Nanobody mutations against a MafI family immunity protein

Target, a MafI family immunity protein from Candidatus Saccharibacteria (possibly one domain): MSLTKAIQDYIDKSPYLTNIDVELATMFNDVGEWAVALEHICTILAANGCVLSSQEMAELESLIDKTKKIEYEDFDDAFLNAVKEVSNIHSSRTSV

Starting nanobody binder, numbered sequentially along its chain: EVQLVESGGGLVQTGGSLRLSCTASGSISIFIGMGWYRQVPGTQYELVAGIVSSGKIKYEDSVKGRFTISRDNAKNTLYLQMNSLKPEDTGMYYCAGYDRPTRLLSWGQGTQVTVSS

Computed backbone of the complex, before any changes:
């Protein structure tokens, strides 16, 4: 499955994104800006305090890992911070 | 803090054309992506067209072949050329830019496009 298809499937089945965010993430994904698409998804999930299921978090982590392997340069601080924010919310909720 | 101001909206008959402009208070090159969204009040926003810094473009299916997005970095302006307008193109059109350091969209105030049959 292509990275674009995998990211789009995640966007389409997420119950947490508004239509503006779906449109924006989809636009970046369609034009090959995968890191920016994931960055925006993570930003929205964190801003809304979304508690992902273990499966949803694992799928997101898999997409992040695949994107890192394709992009040879260091990720932007914005992307890394967005990912960290989601991970912190997930860890704090699942450890209880 | 780049501000975006749309202009060029108006009333036009079916089959007509309009050119929307979105002028920025600073450099639009700071945006990794820019685009035009539209909304009829009480409905969801719809991405009409987007352009990213690499130059790649995405159009919503119903506007392909009729609308053209472009940008002029020297004028700090984003454009939407709308041809063969239909009543279903009626709505408030917003210019937006994605500022990656803040991870936020900057939005303009909108410009009304009304297409009469």

All structures and binding effects here are computed, not measured.

Step 1. Problem: Does Y98->W + R100->N + L105->I, in the binder's CDR3, favour binding or disfavour it? Solution: It is predicted to disfavour it, so the starting design remains the reference, the best so far. W98 loses tyrosine's hydrogen bond to target E39, N100 trades a salt bridge with E39 for a hydrogen bond to target H40, and I105 only grazes target L24. No single mutation can be blamed.

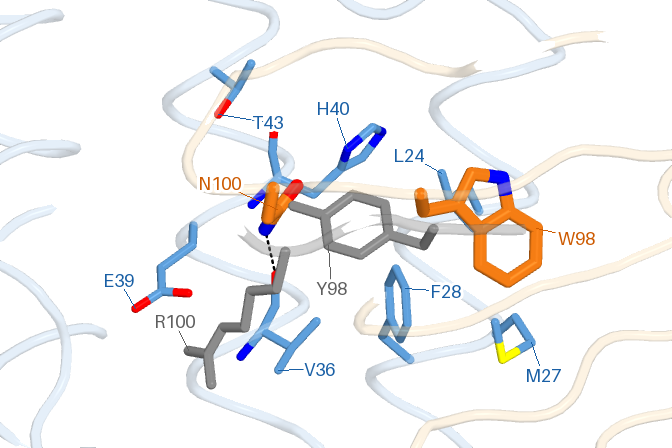
Y98->W and R100->N near target F28, E39 and H40, with old side chains gray, new ones orange and target residues blue. In every panel, a dashed line is a polar contact in that particular model; a bond that most other predictions lack is treated as absent in the text.

Step 2. Problem: After R103->T in CDR3, does the binder bind more or less avidly? Solution: Less avidly, by prediction, and the reference stays. Arginine lies against target E39, T43 and A78 and hydrogen-bonds to T43. Threonine, probably too short, hardly reaches E39 or T43.

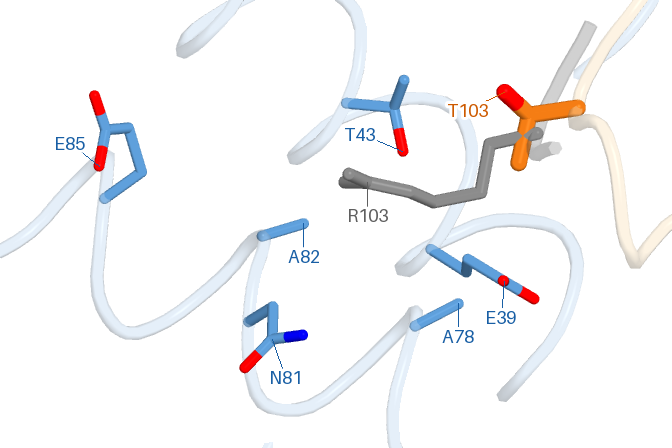
R103->T with target E39, T43 and A78.

Step 3. Problem: Does G33->L + K58->R + Y98->M, spanning all three CDRs, weaken binding? Solution: Yes, greatly, in the prediction, and the reference stays. Beforehand, G33 skims target F28, K58 forms a salt bridge with target D30, and Y98 sits among target L24, F28, V36 and H40. The mutant cannot be placed reliably on the target, so contacts cannot identify the cause.

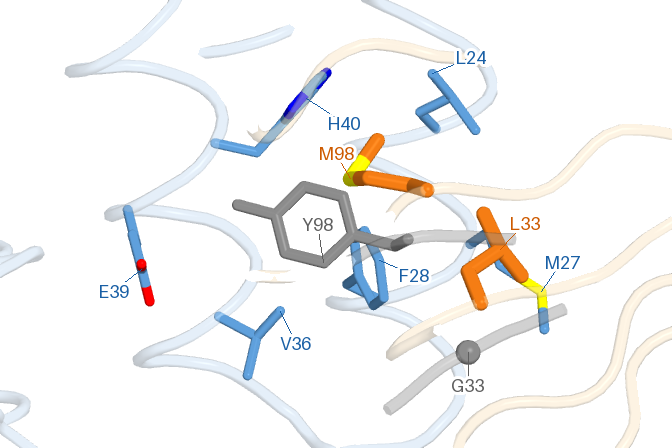
Y98->M and G33->L with target L24, M27, F28 and H40.

Step 4. Problem: Should I expect G33->N in CDR1 to leave binding intact, or change it? Solution: Expect a change for the worse, leaving the reference in place. Asparagine reaches target M27 and F28, but binder L47 loses its backbone hydrogen bond to target E23, and binder Y98 switches its hydrogen bond from target E39 to H40. A side chain here may disturb the surrounding fit.

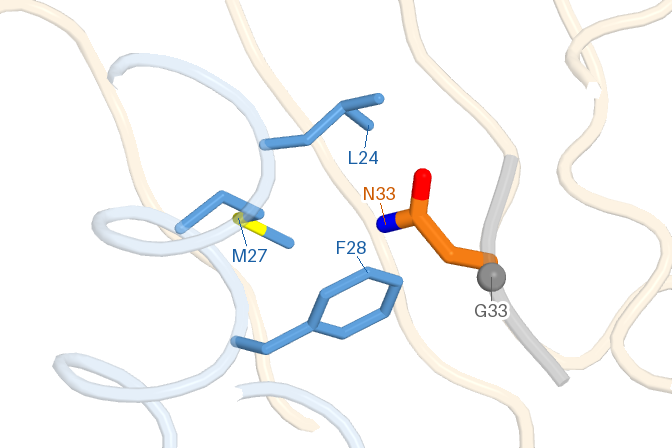
G33->N with target L24, M27 and F28.

Step 5. Problem: Does R103->Y make this a better binder? Solution: No, a worse one is predicted, and the reference stays. The ring rests against target T43 and F79 but gives up arginine's contact with E39 and hydrogen bond to T43. Bulk apparently cannot replace a flexible, positive side chain beside that glutamate.

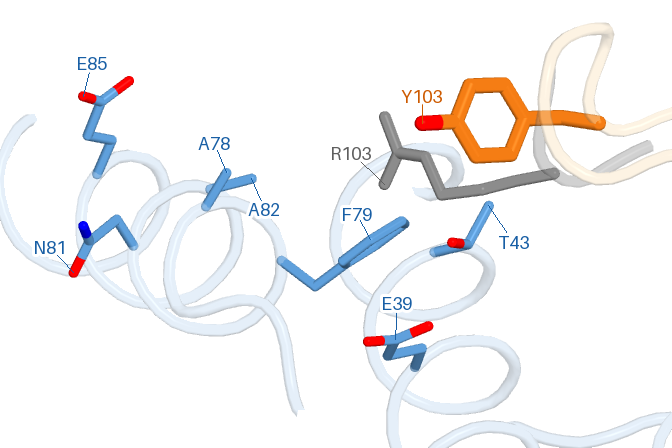
R103->Y with target E39, T43 and F79.

Step 6. Problem: Does K58->Y in CDR2 favour binding or disfavour it? Solution: It favours predicted binding, and the mutant becomes the reference. Tyrosine keeps lysine's contacts with target M27 and D30 without the salt bridge, while binder framework residue Y37 gains a hydrogen bond to the backbone of target I20. A broad ring may suit the methionine well enough to outweigh the lost charge pair.

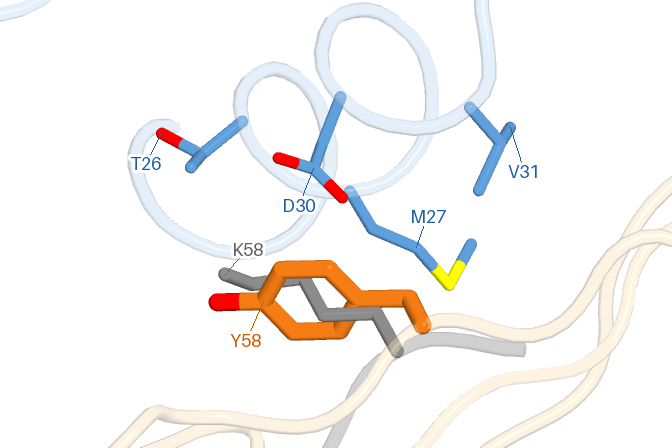
K58->Y with target M27 and D30.

Step 7. Problem: After I32->L + K56->G + L104->E, one in each CDR, does the binder bind more or less avidly? Solution: More avidly, as modelled, and all three enter the reference. L32 keeps target F28 but leaves V36, G56 largely gives up lysine's contact with target V31, and position 104 has no lasting contact before or after. Binder S54 gains a hydrogen bond to target E33. This step alone cannot apportion the credit.

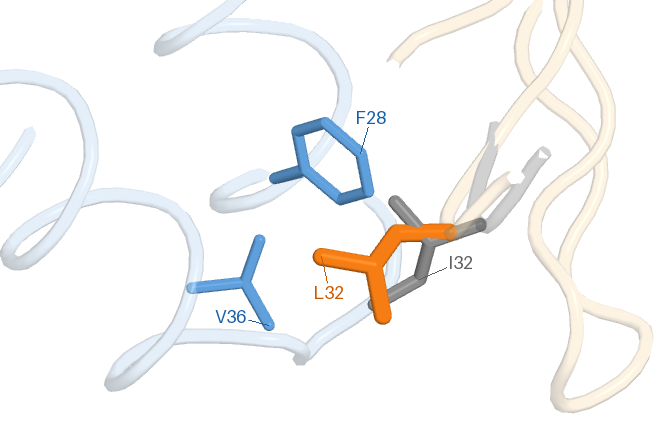
I32->L with target F28 and V36.

Step 8. Problem: Does P101->S in CDR3 weaken binding? Solution: No, it strengthens predicted binding and joins the reference. Neither residue makes steady contact with the target, so contacts do not explain the gain. Removing proline's backbone constraint might let the loop settle better.

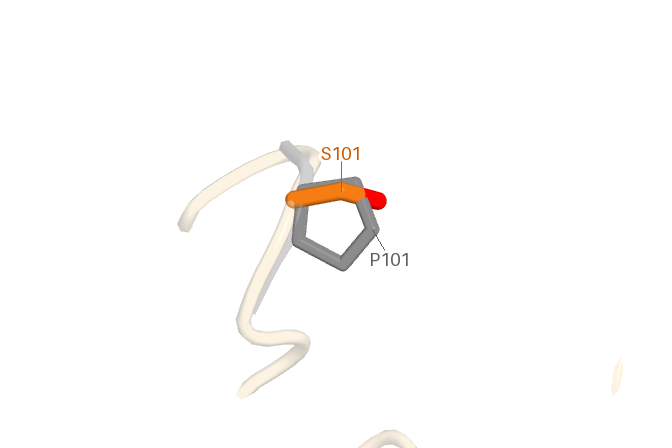
P101->S, with no target residue close enough to draw.

Step 9. Problem: Should I expect Y58->K to leave binding intact, or change it? Solution: Expect a large change for the worse, so Y58 stays. Lysine restores the salt bridge with target D30, but binder Y37 loses its hydrogen bond to target I20. This mirrors step 6 and suggests that the ring, with the fit it supports, matters more than charge.

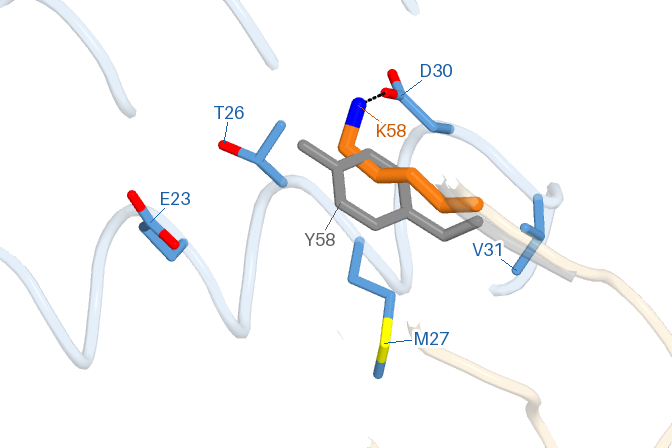
Y58->K with target M27 and D30.

Step 10. Problem: Does Y98->D make this a better binder? Solution: No, the prediction is far worse, and Y98 stays. In the reference, tyrosine contacts target L24, F28 and H40 and hydrogen-bonds to H40. Aspartate retains only L24 and F28, where a negative charge probably sits poorly against nonpolar side chains.

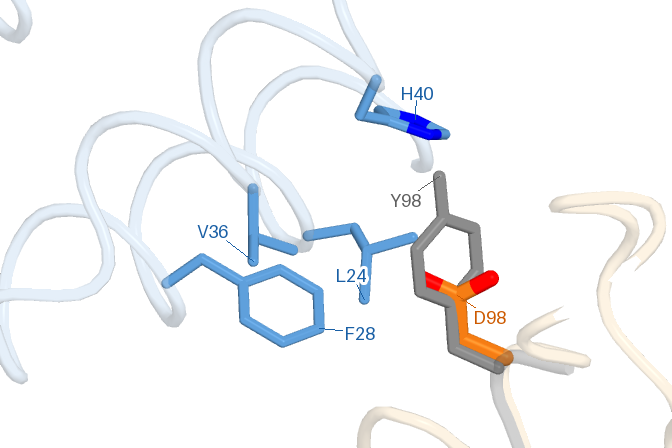
Y98->D with target L24, F28 and H40.

Step 11. Problem: Does R103->H favour binding or disfavour it? Solution: It strongly disfavours computed binding, and R103 stays. Arginine now forms a salt bridge with target E39 and leans on F79. Histidine, shorter and mostly neutral, contacts T43 and F79 but loses the bridge. As with threonine and tyrosine, a poorer hold on E39 is the likely cost.

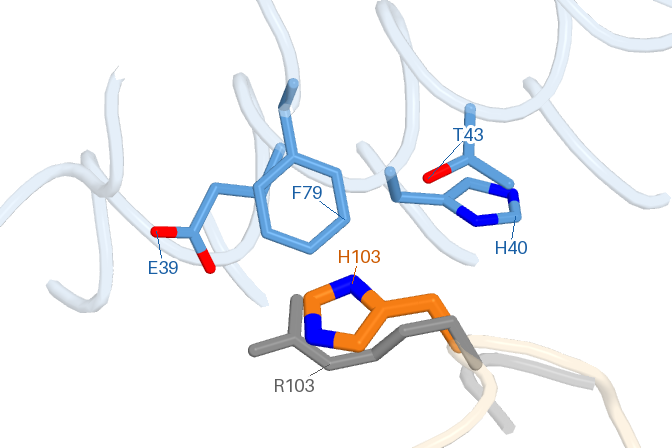
R103->H with target E39, T43 and F79.

Step 12. Problem: After Y58->N, does the binder bind more or less avidly? Solution: Less avidly, the prediction says, and Y58 stays. Asparagine still meets target M27 and hydrogen-bonds to D30, yet binder Y37 again loses its bond to target I20. As with lysine, a polar link to D30 seems a poor substitute for the ring.

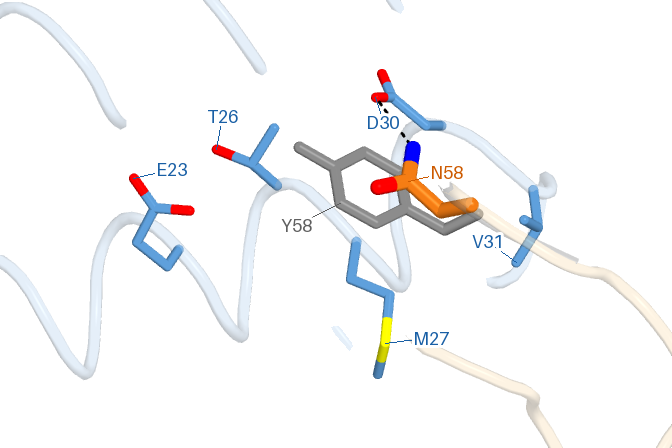
Y58->N with target M27 and D30.

Step 13. Problem: Does S54->A in CDR2 weaken binding? Solution: Yes, it is predicted to, and S54 stays. Serine hydrogen-bonds to E33 in a target loop, whereas alanine merely brushes it. The missing hydroxyl probably accounts for the loss.

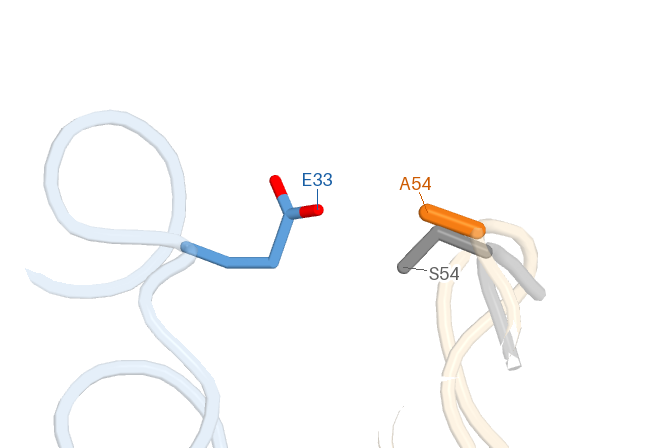
S54->A with target E33.

Step 14. Problem: Should I expect G50->R in CDR2 to leave binding intact, or change it? Solution: Expect a large change for the worse, so G50 stays. Glycine lies just within reach of target M27, and with arginine no dependable bound arrangement emerges. There may be no room for so long a side chain.

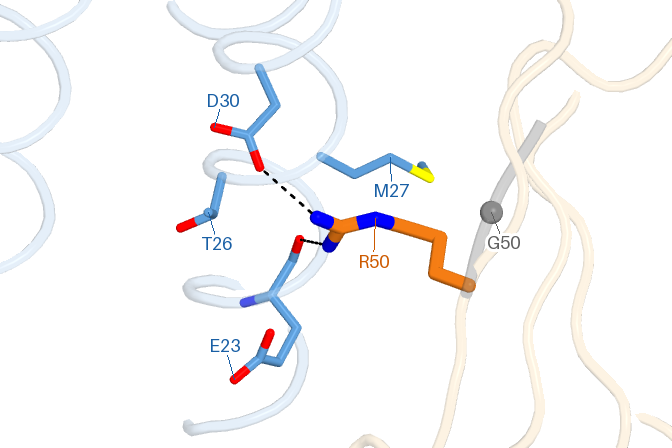
G50->R with target E23, M27 and D30.

Step 15. Problem: Does L105->V make this a better binder? Solution: No, a much worse one by computation, and L105 stays. Leucine rests on target L24, which valine scarcely reaches. Binder Y98 also loses target L24 and H40 while gaining V36. Leucine's reach may both cover L24 and help seat the tyrosine, consistent with isoleucine's faint contact in step 1.

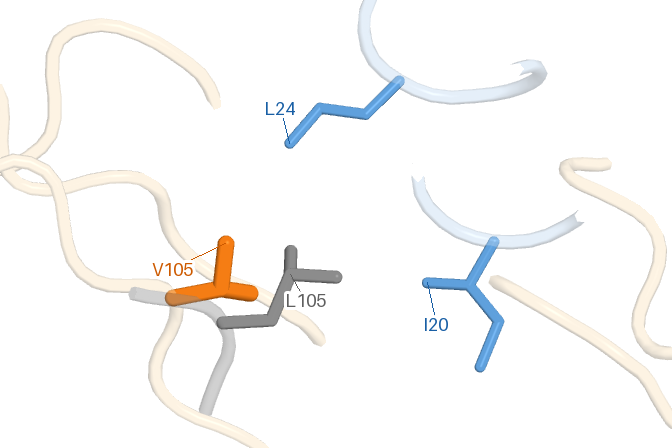
L105->V with target I20 and L24.

Step 16. Problem: Does L32->T in CDR1 favour binding or disfavour it? Solution: It heavily disfavours modelled binding, and L32 stays. Threonine keeps target F28 and adds V36, and binder R100 regains its salt bridge with target E39. However, binder R103 loses target F79 and binder L105 loses target L24. A small, polar, branched residue may unsettle how CDR3 sits.

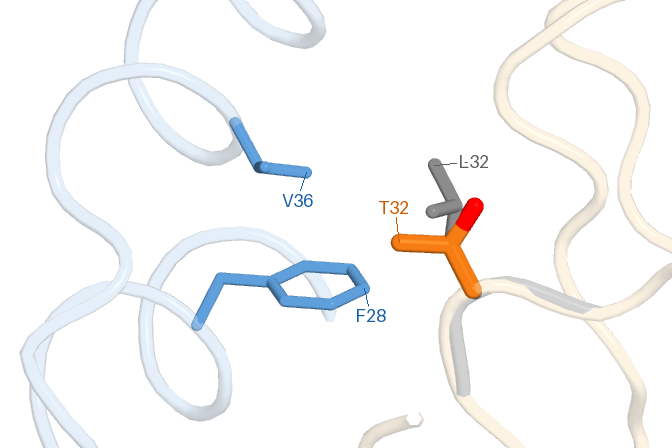
L32->T with target F28 and V36.

Step 17. Problem: After L32->I, does the binder bind more or less avidly? Solution: Far less avidly, in the prediction, so L32 stays. Both isomers contact target F28, but the salt bridge to target E39 passes from binder R103 to R100. Isoleucine, like threonine, branches next to the backbone, so shape may be the issue. This reversal suggests that leucine contributes to the gain in step 7.

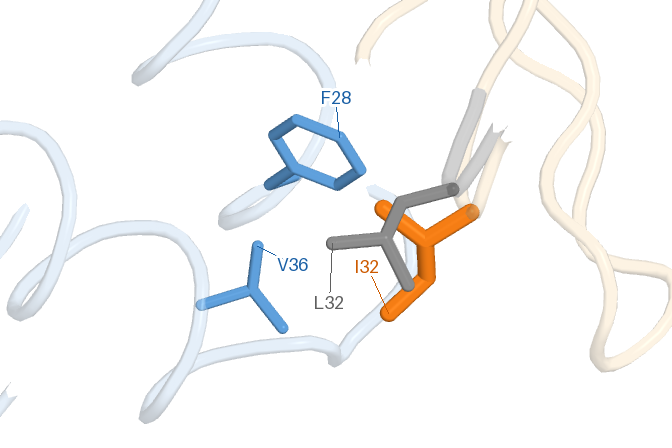
L32->I with target F28 and V36.

Step 18. Problem: Does Y98->W on its own weaken binding? Solution: Yes, predicted binding falls sharply, and Y98 stays. Tryptophan contacts target L24, F28, V36 and H40 but lacks tyrosine's hydrogen bond to H40, and binder L105 loses target L24. The larger ring may crowd its neighbour, so tyrosine's size and hydroxyl both seem to matter.

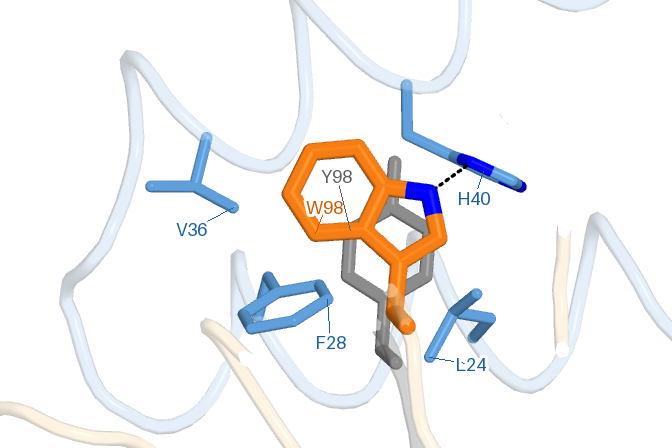
Y98->W with target L24, F28, V36 and H40.

The best design is the reference from step 8, carrying I32->L + K56->G + K58->Y + P101->S + L104->E. It is predicted to bind far better than the starting design, with a confidently modelled interface.

Final sequence: EVQLVESGGGLVQTGGSLRLSCTASGSISIFLGMGWYRQVPGTQYELVAGIVSSGGIYYEDSVKGRFTISRDNAKNTLYLQMNSLKPEDTGMYYCAGYDRSTRELSWGQGTQVTVSS

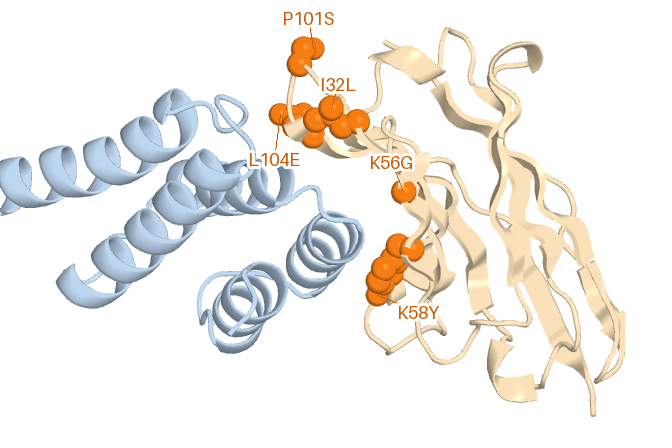
The whole final complex, target pale blue and binder pale orange, with side chains that differ from the start as orange spheres.

Against this largely helical site, the predictions favour closely fitted nonpolar and aromatic side chains. Binder Y98 covers target L24 and F28 and hydrogen-bonds to H40, leucines at binder 32 and 105 meet target F28 and L24 respectively, and binder Y58 lies against target M27 and D30. Among polar partners, they favour a long, positive R103 for target E39 and the S54 hydroxyl for target E33. Serine is preferred to proline at binder 101, without direct contact. Binder Y37, Q44, Y45, L47 and W107 engage target N19, I20, E23 and M27, and binder V52 meets target F28 and V31, though none of these binder positions is tested by mutation.

The predictions argue against enlarging binder G33 or G50, branching next to the backbone at 32 or 105, placing an acid or a larger ring at 98, and replacing R103 with a neutral residue. They also disfavour trading the ring at 58 for a polar link to target D30: an added salt bridge or hydrogen bond need not help when the surrounding fit suffers.